# Designing a minibinder for a CopG-family protein

The target is a CopG-family ribbon-helix-helix protein from Actinomycetota, possibly a single domain of it. Its site combines strands, helices and loops, with exposed hydrophobic side chains among charged ones.

Target sequence: MATTRSRRGDRPPSQRRDVGLTVPRWVKAELLDAAAALDRSAGEWVLAAAEEYGRALHDALAEVEVRRRPRVDDATFTALELTPDERDALDDQAVACGLNRSAFVTSVSRLALGEELDAVVAPLVEPG

The starting binder has 68 residues and presents two helices to this site: MTVKQRLIYLHNRVLDIYDDFKEEVEDLIEETKSPEVKKELKELLKAAAKMTLYIEGKIDIAIYIESQ

Here is the predicted structure of the unmutated complex.
């Protein structure tokens, strides 16, 4: 038996697995570079970004009455190694912001990469 | 839970379904000895990824409409 059991539905609940999402290509490239610079996985880096910036993002979006119609531009698949609990917590945080996983991760990653809150929020709000 | 929140969770669930499907297909790619089967399974993954992006887009529009 050569296959590992850790990649299927029978792996331990706390074990990290690839959790898929889509982000702009430039965001993927920059978050991977940033994680590597800190000797962390992309998942660890994103969890830290969500912890650091998630509340500010949430508060900024709670004041917005109208959201921008979504546009699917230069999105690419990426994977974060997360436990099921980490994925669920991340998704709960995203839902609290009114964002899907991909949009939430994109937004907190851009904040952690040093962008201003207003610049990160602007693509999420109706221009008028 | 609001309908909007349920739609957002559905969006995330589609990504989880794709992840599970991809893992199963990748296991088959590793196990098969047939180059022809490997090729078809890789094409299947490309098709699944495109369909997943399409479904995400449709759910995002539903979330937007629900939010108005």
């Amino acid at each position: 038996m050569a296959t590992t059991r850790s990649r299927r539905g029978d792996r331990p609940p706390s074990q990290r697995r690839d959790v898929g999402l889509t982000v702009p290509r430039w965001v993927k490239a920059e978050l991977l570079d940033a994680a590597a610079a800190l000797d962390r996985s992309a998942g660890e880096w994103v969890l830290a970004a969500a912890e650091e910036y998630g509340r500010a993002l949430h508060d900024a979006l709670a004041e917005v009455e109208v959201r921008r119609r979504p546009r699917v531009d230069d999105a690419t698949f990426t994977a974060l190694e997360l436990t099921p609990d980490e994925r669920d917590a991340l998704d709960d945080q995203a839902v609290a912001c009114g964002l899907n996983r991909s949009a939430f991760v994109t937004s907190v990653s851009r904040l952690a990469l040093g962008e201003e809150l207003d610049a990160v929020v602007a693509p999420l709000v109706e221009p008028g | 839970m609001t309908v909007k929140q349920r739609l957002i969770y559905l969006h995330n669930r589609v990504l989880d379904i794709y992840d599970d499907f991809k893992e199963e297909v990748e296991d088959l790619i590793e196990e098969t000895k047939s180059p022809e089967v490997k090729k078809e399974l890789k094409e299947l993954l490309k098709a699944a990824a495109k369909m997943t992006l399409y479904i995400e887009g449709k759910i995002d529009i539903a979330i937007y409409i629900e939010s108005q």

Every structure and outcome here is a prediction, with no affinity measurement behind it. Each candidate mutates binder residues in the running best.

## L15S and D60F

Problem: Leu15, in helix 1, touches target Gly20 and Leu21. Asp60, in helix 2, meets target Pro70 and hydrogen-bonds to Asn100. What do L15S and D60F do?

Solution: The modelled interface deteriorates sharply, with no reliable placement. Serine probably leaves a hydrophobic gap, and phenylalanine cannot make the hydrogen bond.

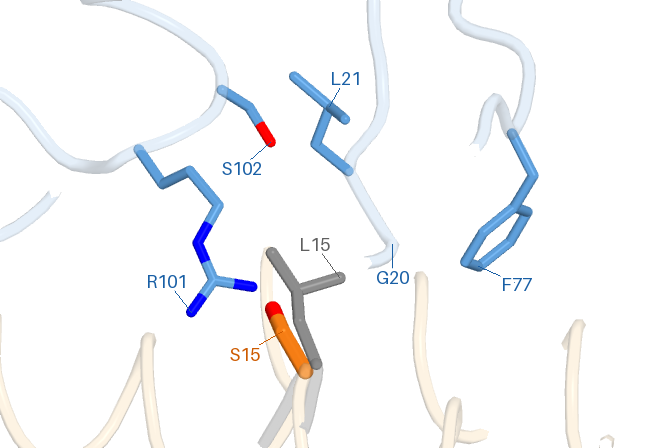
L15S overlaid on the earlier pose near target Gly20 and Leu21, with the old side chain gray, the new orange and target residues blue. Each close-up shows one of several predicted models, with close polar atoms joined by dashes; the text goes by what most predictions agree on, which may be fewer bonds.

## L15Q and D16Y

Problem: Beside Leu15, Asp16 forms salt bridges with target Arg87 and Arg101, though near the like-charged Asp91. How do L15Q and D16Y fare?

Solution: The pair is predicted to be strongly deleterious, and docking becomes uncertain. Glutamine's polarity or tyrosine's bulk could be responsible.

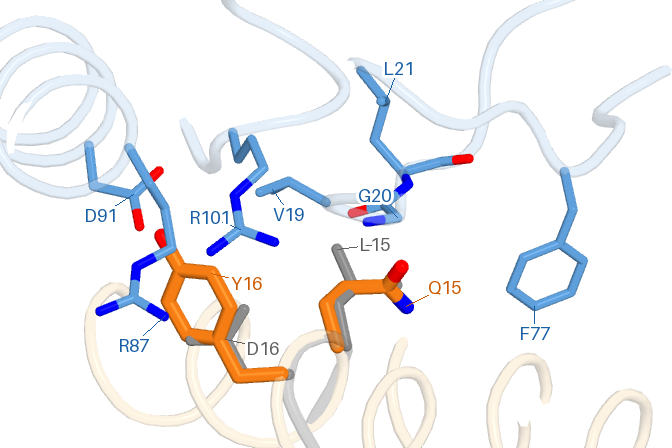
L15Q and D16Y overlaid on the earlier pose near target Leu21, Arg87 and Arg101.

## Y18E and E26F

Problem: In helix 1, Tyr18 rests against target Phe77, while Glu26 has no lasting partner. What follows from Y18E and E26F?

Solution: The modelled interface deteriorates badly and no dependable pose emerges. A carboxylate is probably a poor substitute for a ring beside target Phe77.

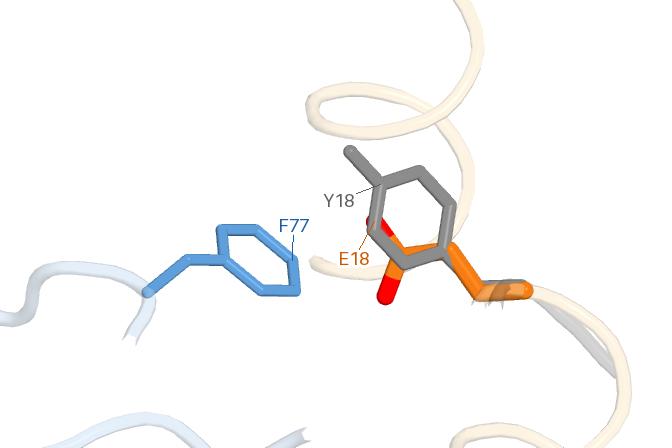
Y18E overlaid on the earlier pose beside target Phe77.

## N12D, E23I and A49D

Problem: Asn12 touches target Asp91 and hydrogen-bonds to the Arg101 backbone. Glu23 meets target Arg7 and pairs with Arg11; Ala49 grazes target Phe77. What about N12D, E23I and A49D?

Solution: They are predicted to be highly deleterious, leaving the pose unresolved. Repulsion from target Asp91, a lost salt bridge or charge near target Phe77 could each contribute.

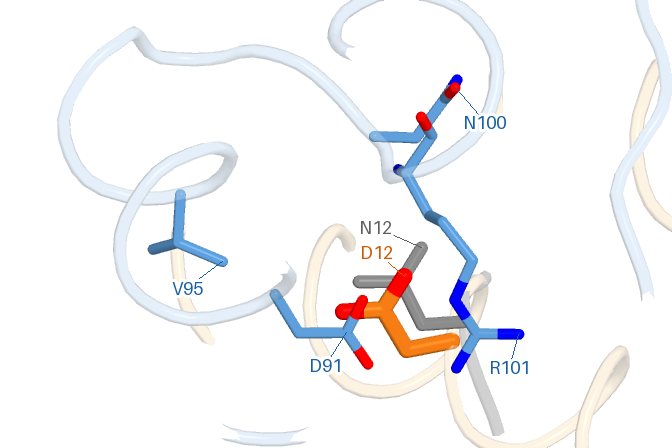
N12D overlaid on the earlier pose near target Asp91 and Arg101.

## I8L and Y9R

Problem: Early in helix 1, Ile8 lies against target Val95, Gly98, Leu99 and Asn100. Tyr9 touches target Val95 and hydrogen-bonds to Asp92. What do I8L and Y9R change?

Solution: The modelled interface improves greatly, making this the running best. Leu8 keeps the same partners, while Arg9 forms a salt bridge with target Asp92, a plausible source of the gain. Elsewhere, binder Ser67 gains a backbone hydrogen bond to target Arg67, and Glu23 loses target Arg11.

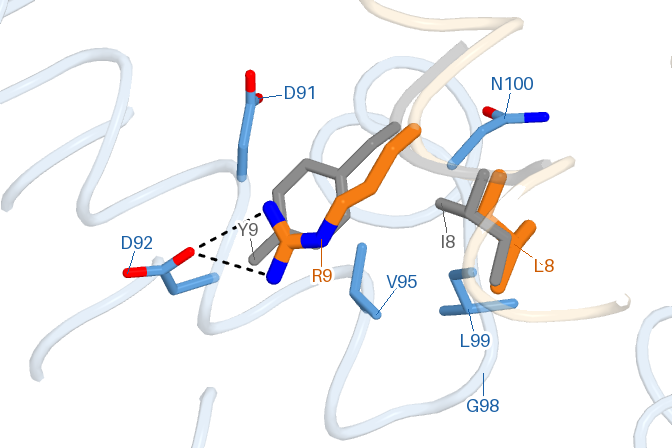
I8L and Y9R near target Asp92, Val95 and Leu99.

## D16N and D60E

Problem: Asp16 bridges target Arg87 and Arg101. Asp60 now pairs with target Arg68 besides meeting Pro70 and Asn100. How do D16N and D60E compare?

Solution: The pair is predicted to be neutral and is not kept. Asn16 hydrogen-bonds to target Arg101, perhaps offsetting its lost salt bridges by easing repulsion from Asp91. Glu60 retains target Arg68 and trades Asn100 for the Arg71 backbone.

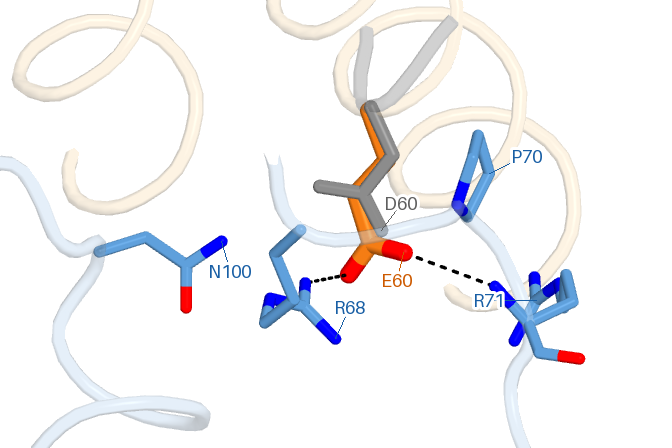
D60E near target Arg68, Pro70, Arg71 and Asn100.

## N12Y, A49V and D60F

Problem: Asn12 holds the backbone of target Arg101, Ala49 brushes target Phe77, and Asp60 pairs with target Arg68. What happens with N12Y, A49V and D60F?

Solution: Severe deterioration of the modelled interface leaves no trustworthy pose. The rings may crowd sites suited to smaller polar groups.

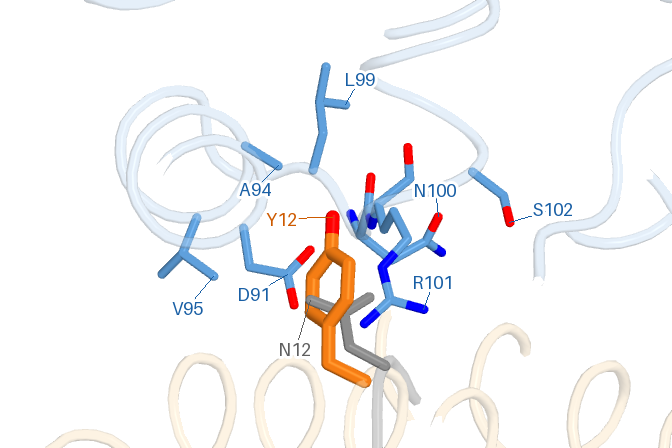
N12Y overlaid on the earlier pose near target Asp91 and Arg101.

## K4F, D16N and Y18L

Problem: Lys4 pairs with target Glu65 and hydrogen-bonds to the Val66 backbone. Asp16 faces the target's arginines, and Tyr18 its Phe77. How do K4F, D16N and Y18L fare?

Solution: The set is predicted to be very deleterious, with no settled placement. Since D16N was tolerated alongside D60E, suspicion falls on losing the lysine's charge or the tyrosine's ring.

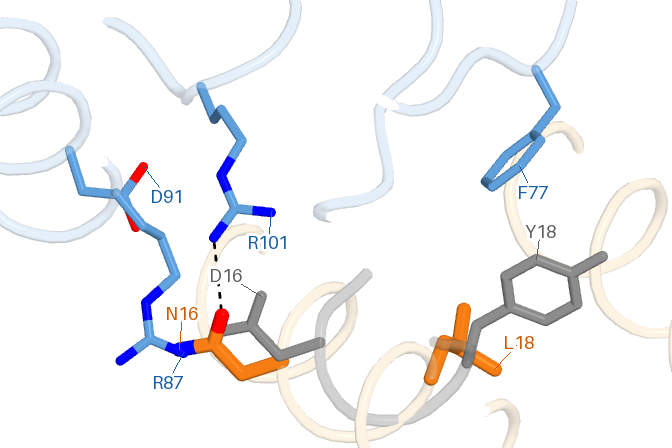
D16N and Y18L near target Phe77, Arg87 and Arg101.

## N12E, D19N and E56K

Problem: Asn12 neighbours target Asp91. Asp19 touches target Val19 and hydrogen-bonds to the Gly20 backbone, while Glu56 hydrogen-bonds to target Thr22. What do N12E, D19N and E56K bring?

Solution: The modelled interface deteriorates steeply, and the binder's position is uncertain. Glu12 might repel target Asp91, but every mutation here alters charge, so blame cannot be assigned.

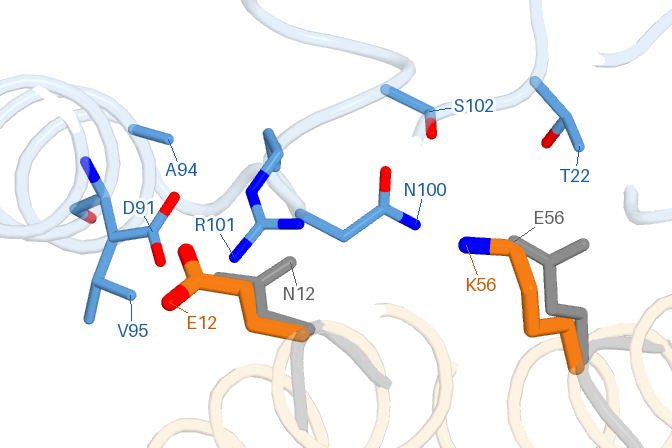
N12E and E56K overlaid on the earlier pose near target Thr22 and Asp91.

## L53M, I63T and S67T

Problem: In helix 2, Leu53 touches target Phe77, Ile63 has no regular partner, and Ser67 hydrogen-bonds to target Val66 and Arg67. What comes of L53M, I63T and S67T?

Solution: They are predicted to be beneficial and join the running best. Met53 also reaches target Ala75, perhaps because its flexible chain follows the strand better. Thr63 stays unpartnered, and Thr67 trades hydrogen bonds for packing against target Glu65 and Arg67. Binder Tyr64 gains a hydrogen bond to target Arg67.

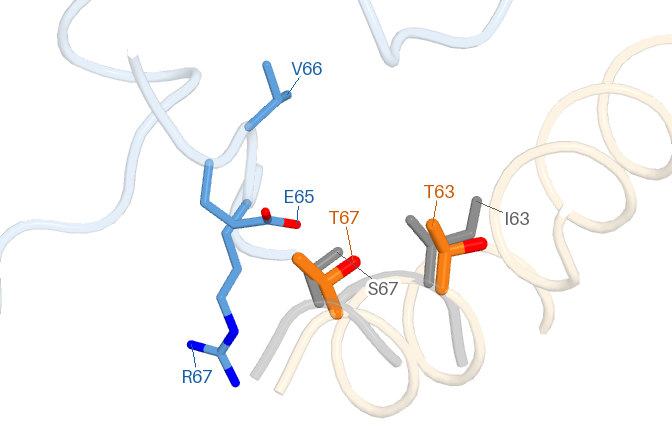
S67T and I63T with target Glu65, Val66 and Arg67.

## L8F, L15M and E56K

Problem: Leu8 covers target Val95 and the adjoining loop, Leu15 touches target Gly20, Leu21 and now Phe77, and Glu56 bonds to target Thr22. What about L8F, L15M and E56K?

Solution: The modelled interface deteriorates markedly. Met15 and Lys56 keep those partners, but Phe8 loses target Val95, and Lys4 releases target Glu65 and Val66. The ring may displace this end of helix 1.

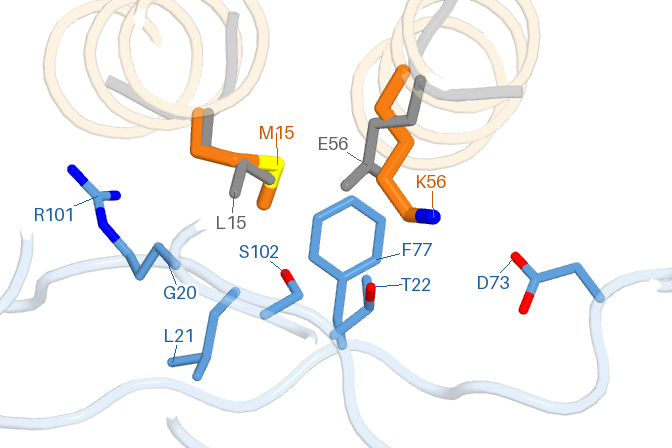
L15M and E56K near target Leu21, Thr22 and Phe77.

## I61E and T67S

Problem: In helix 2, Ile61 touches target Pro70, and Thr67 touches target Glu65 and Arg67. Do I61E and T67S matter?

Solution: Their predicted effect is neutral, and the running best stands. Glu61 still meets target Pro70, while Ser67 keeps only target Arg67. Both positions seem tolerant.

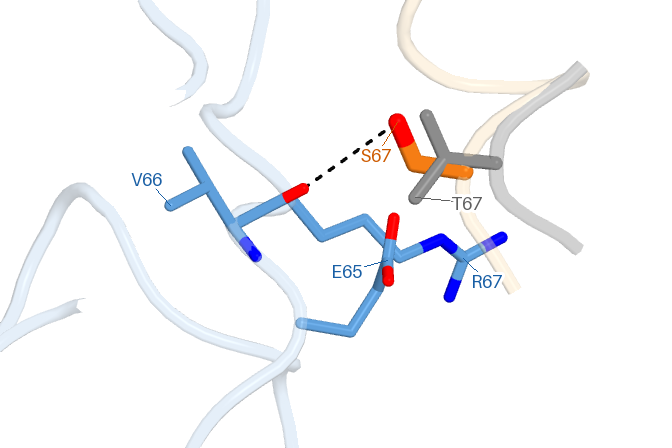
T67S beside target Glu65, Val66 and Arg67.

## L8F and E24I

Problem: Leu8 lies against target Val95 through Asn100's loop, while Glu24 has no steady partner. What do L8F and E24I do?

Solution: They are predicted to be strongly deleterious. Ile24 remains unpartnered, but Phe8 loses target Val95 and Asn100, and Gln5 also leaves target Val95. The repeated loss suggests that phenylalanine fits poorly here.

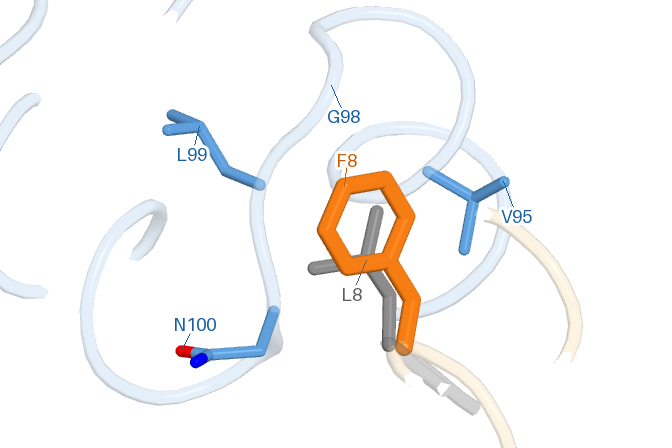
L8F near target Val95, Gly98, Leu99 and Asn100.

## K22Y, A49V and E56D

Problem: Lys22 skims target Asp18, Ala49 now rests on target Phe77, and Glu56 bonds to target Thr22. How do K22Y, A49V and E56D fare?

Solution: The modelled interface deteriorates drastically, with no credible pose. Aspartate may fall short of target Thr22, or valine may crowd Phe77.

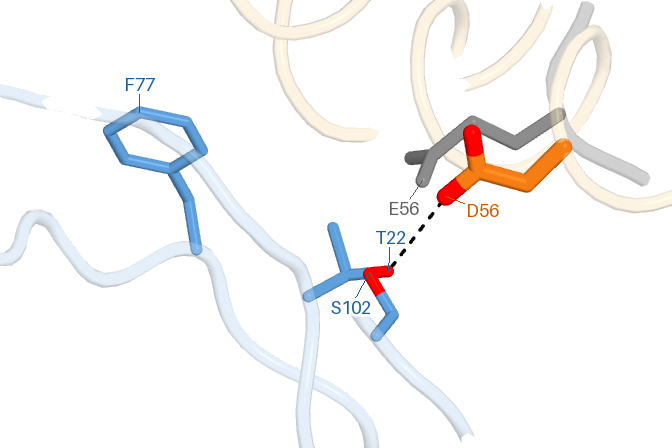
E56D near target Thr22, Phe77 and Ser102.

## R9Y, H11R and K46E

Problem: Arg9 pairs with target Asp92, His11 hydrogen-bonds to target Asn100, and Lys46 has no stable partner. What follows from R9Y, H11R and K46E?

Solution: A large deleterious effect is predicted. Arg11 keeps target Asn100, but Tyr9 offers target Asp92 only a hydrogen bond, which supports a role for the salt bridge. Lys4 also loses target Glu65 and Val66, and Glu23 loses target Arg17.

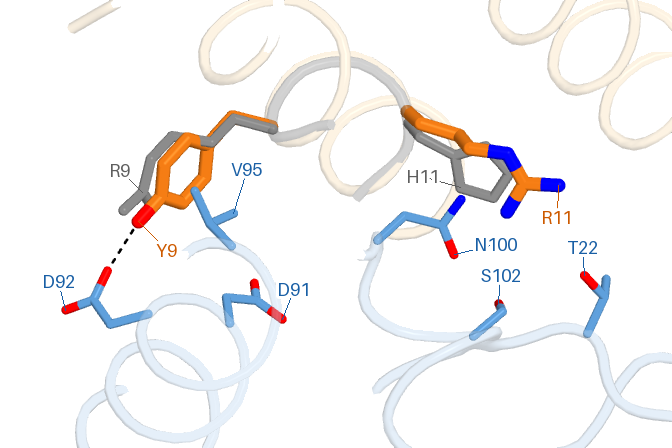
H11R and R9Y near target Asp92, Val95 and Asn100.

## H11N and I61E

Problem: His11 bonds to target Asn100, and Ile61 touches target Pro70. What do H11N and I61E achieve?

Solution: The modelled interface improves, and both are kept. Asn11 touches target Asn100 without the hydrogen bond, and Glu61 retains target Pro70. Met53 gains target Thr76, while Glu56 and Tyr64 add hydrogen bonds to target Ser102 and Arg69 respectively, though Asp16 loses target Arg87. Since I61E was neutral alongside T67S, the smaller Asn11 may be what lets helix 2 settle.

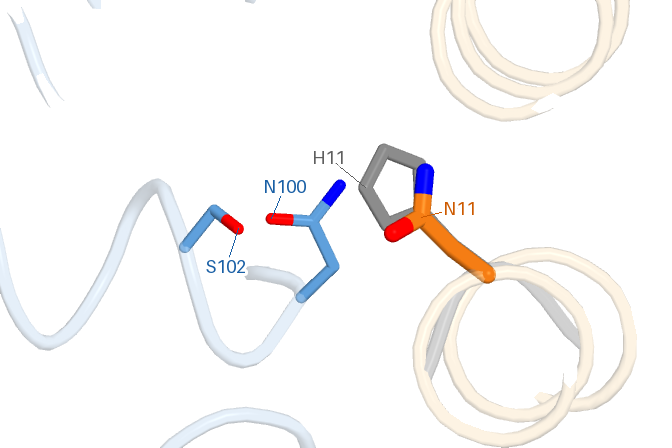
H11N beside target Asn100 and Ser102.

## What the target wants

The overall best carries I8L, Y9R, H11N, L53M, I61E, I63T and S67T, and its confidently modelled interface improves greatly on the start.

Final sequence: MTVKQRLLRLNNRVLDIYDDFKEEVEDLIEETKSPEVKKELKELLKAAAKMTMYIEGKIDEATYIETQ

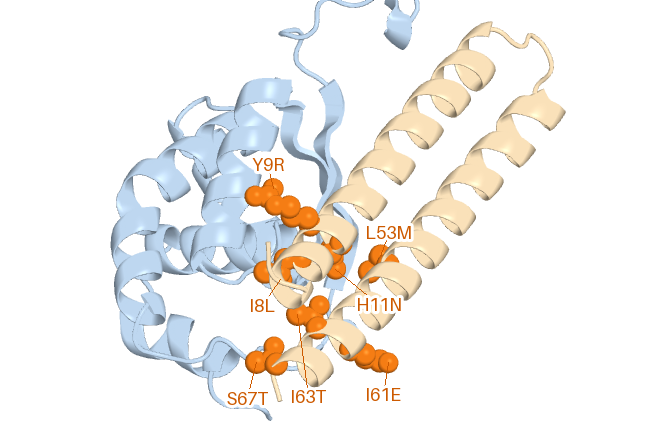
The final complex, target pale blue and binder pale orange, with mutated side chains as orange spheres.

No mutation was tested alone, so these preferences are inferences. The predictions favor hydrophobic cover: binder Leu8 over target Val95 and Leu99, Leu15 against target Leu21, and Tyr18 and Met53 around target Phe77.

Around that, they favor complementary charges: binder Lys4 and Arg9 opposite target Glu65 and Asp92, and an acid at binder position 60 opposite target Arg68. Binder Asn12, Asp19, Glu56 and Tyr64 supply hydrogen bonds, and compact asparagine appears to suit position 11.

The predictions disfavor rings at binder positions 8, 12 and 60, polar residues at 15, acids at 12 and 18, and replacing Ala49 or Glu56.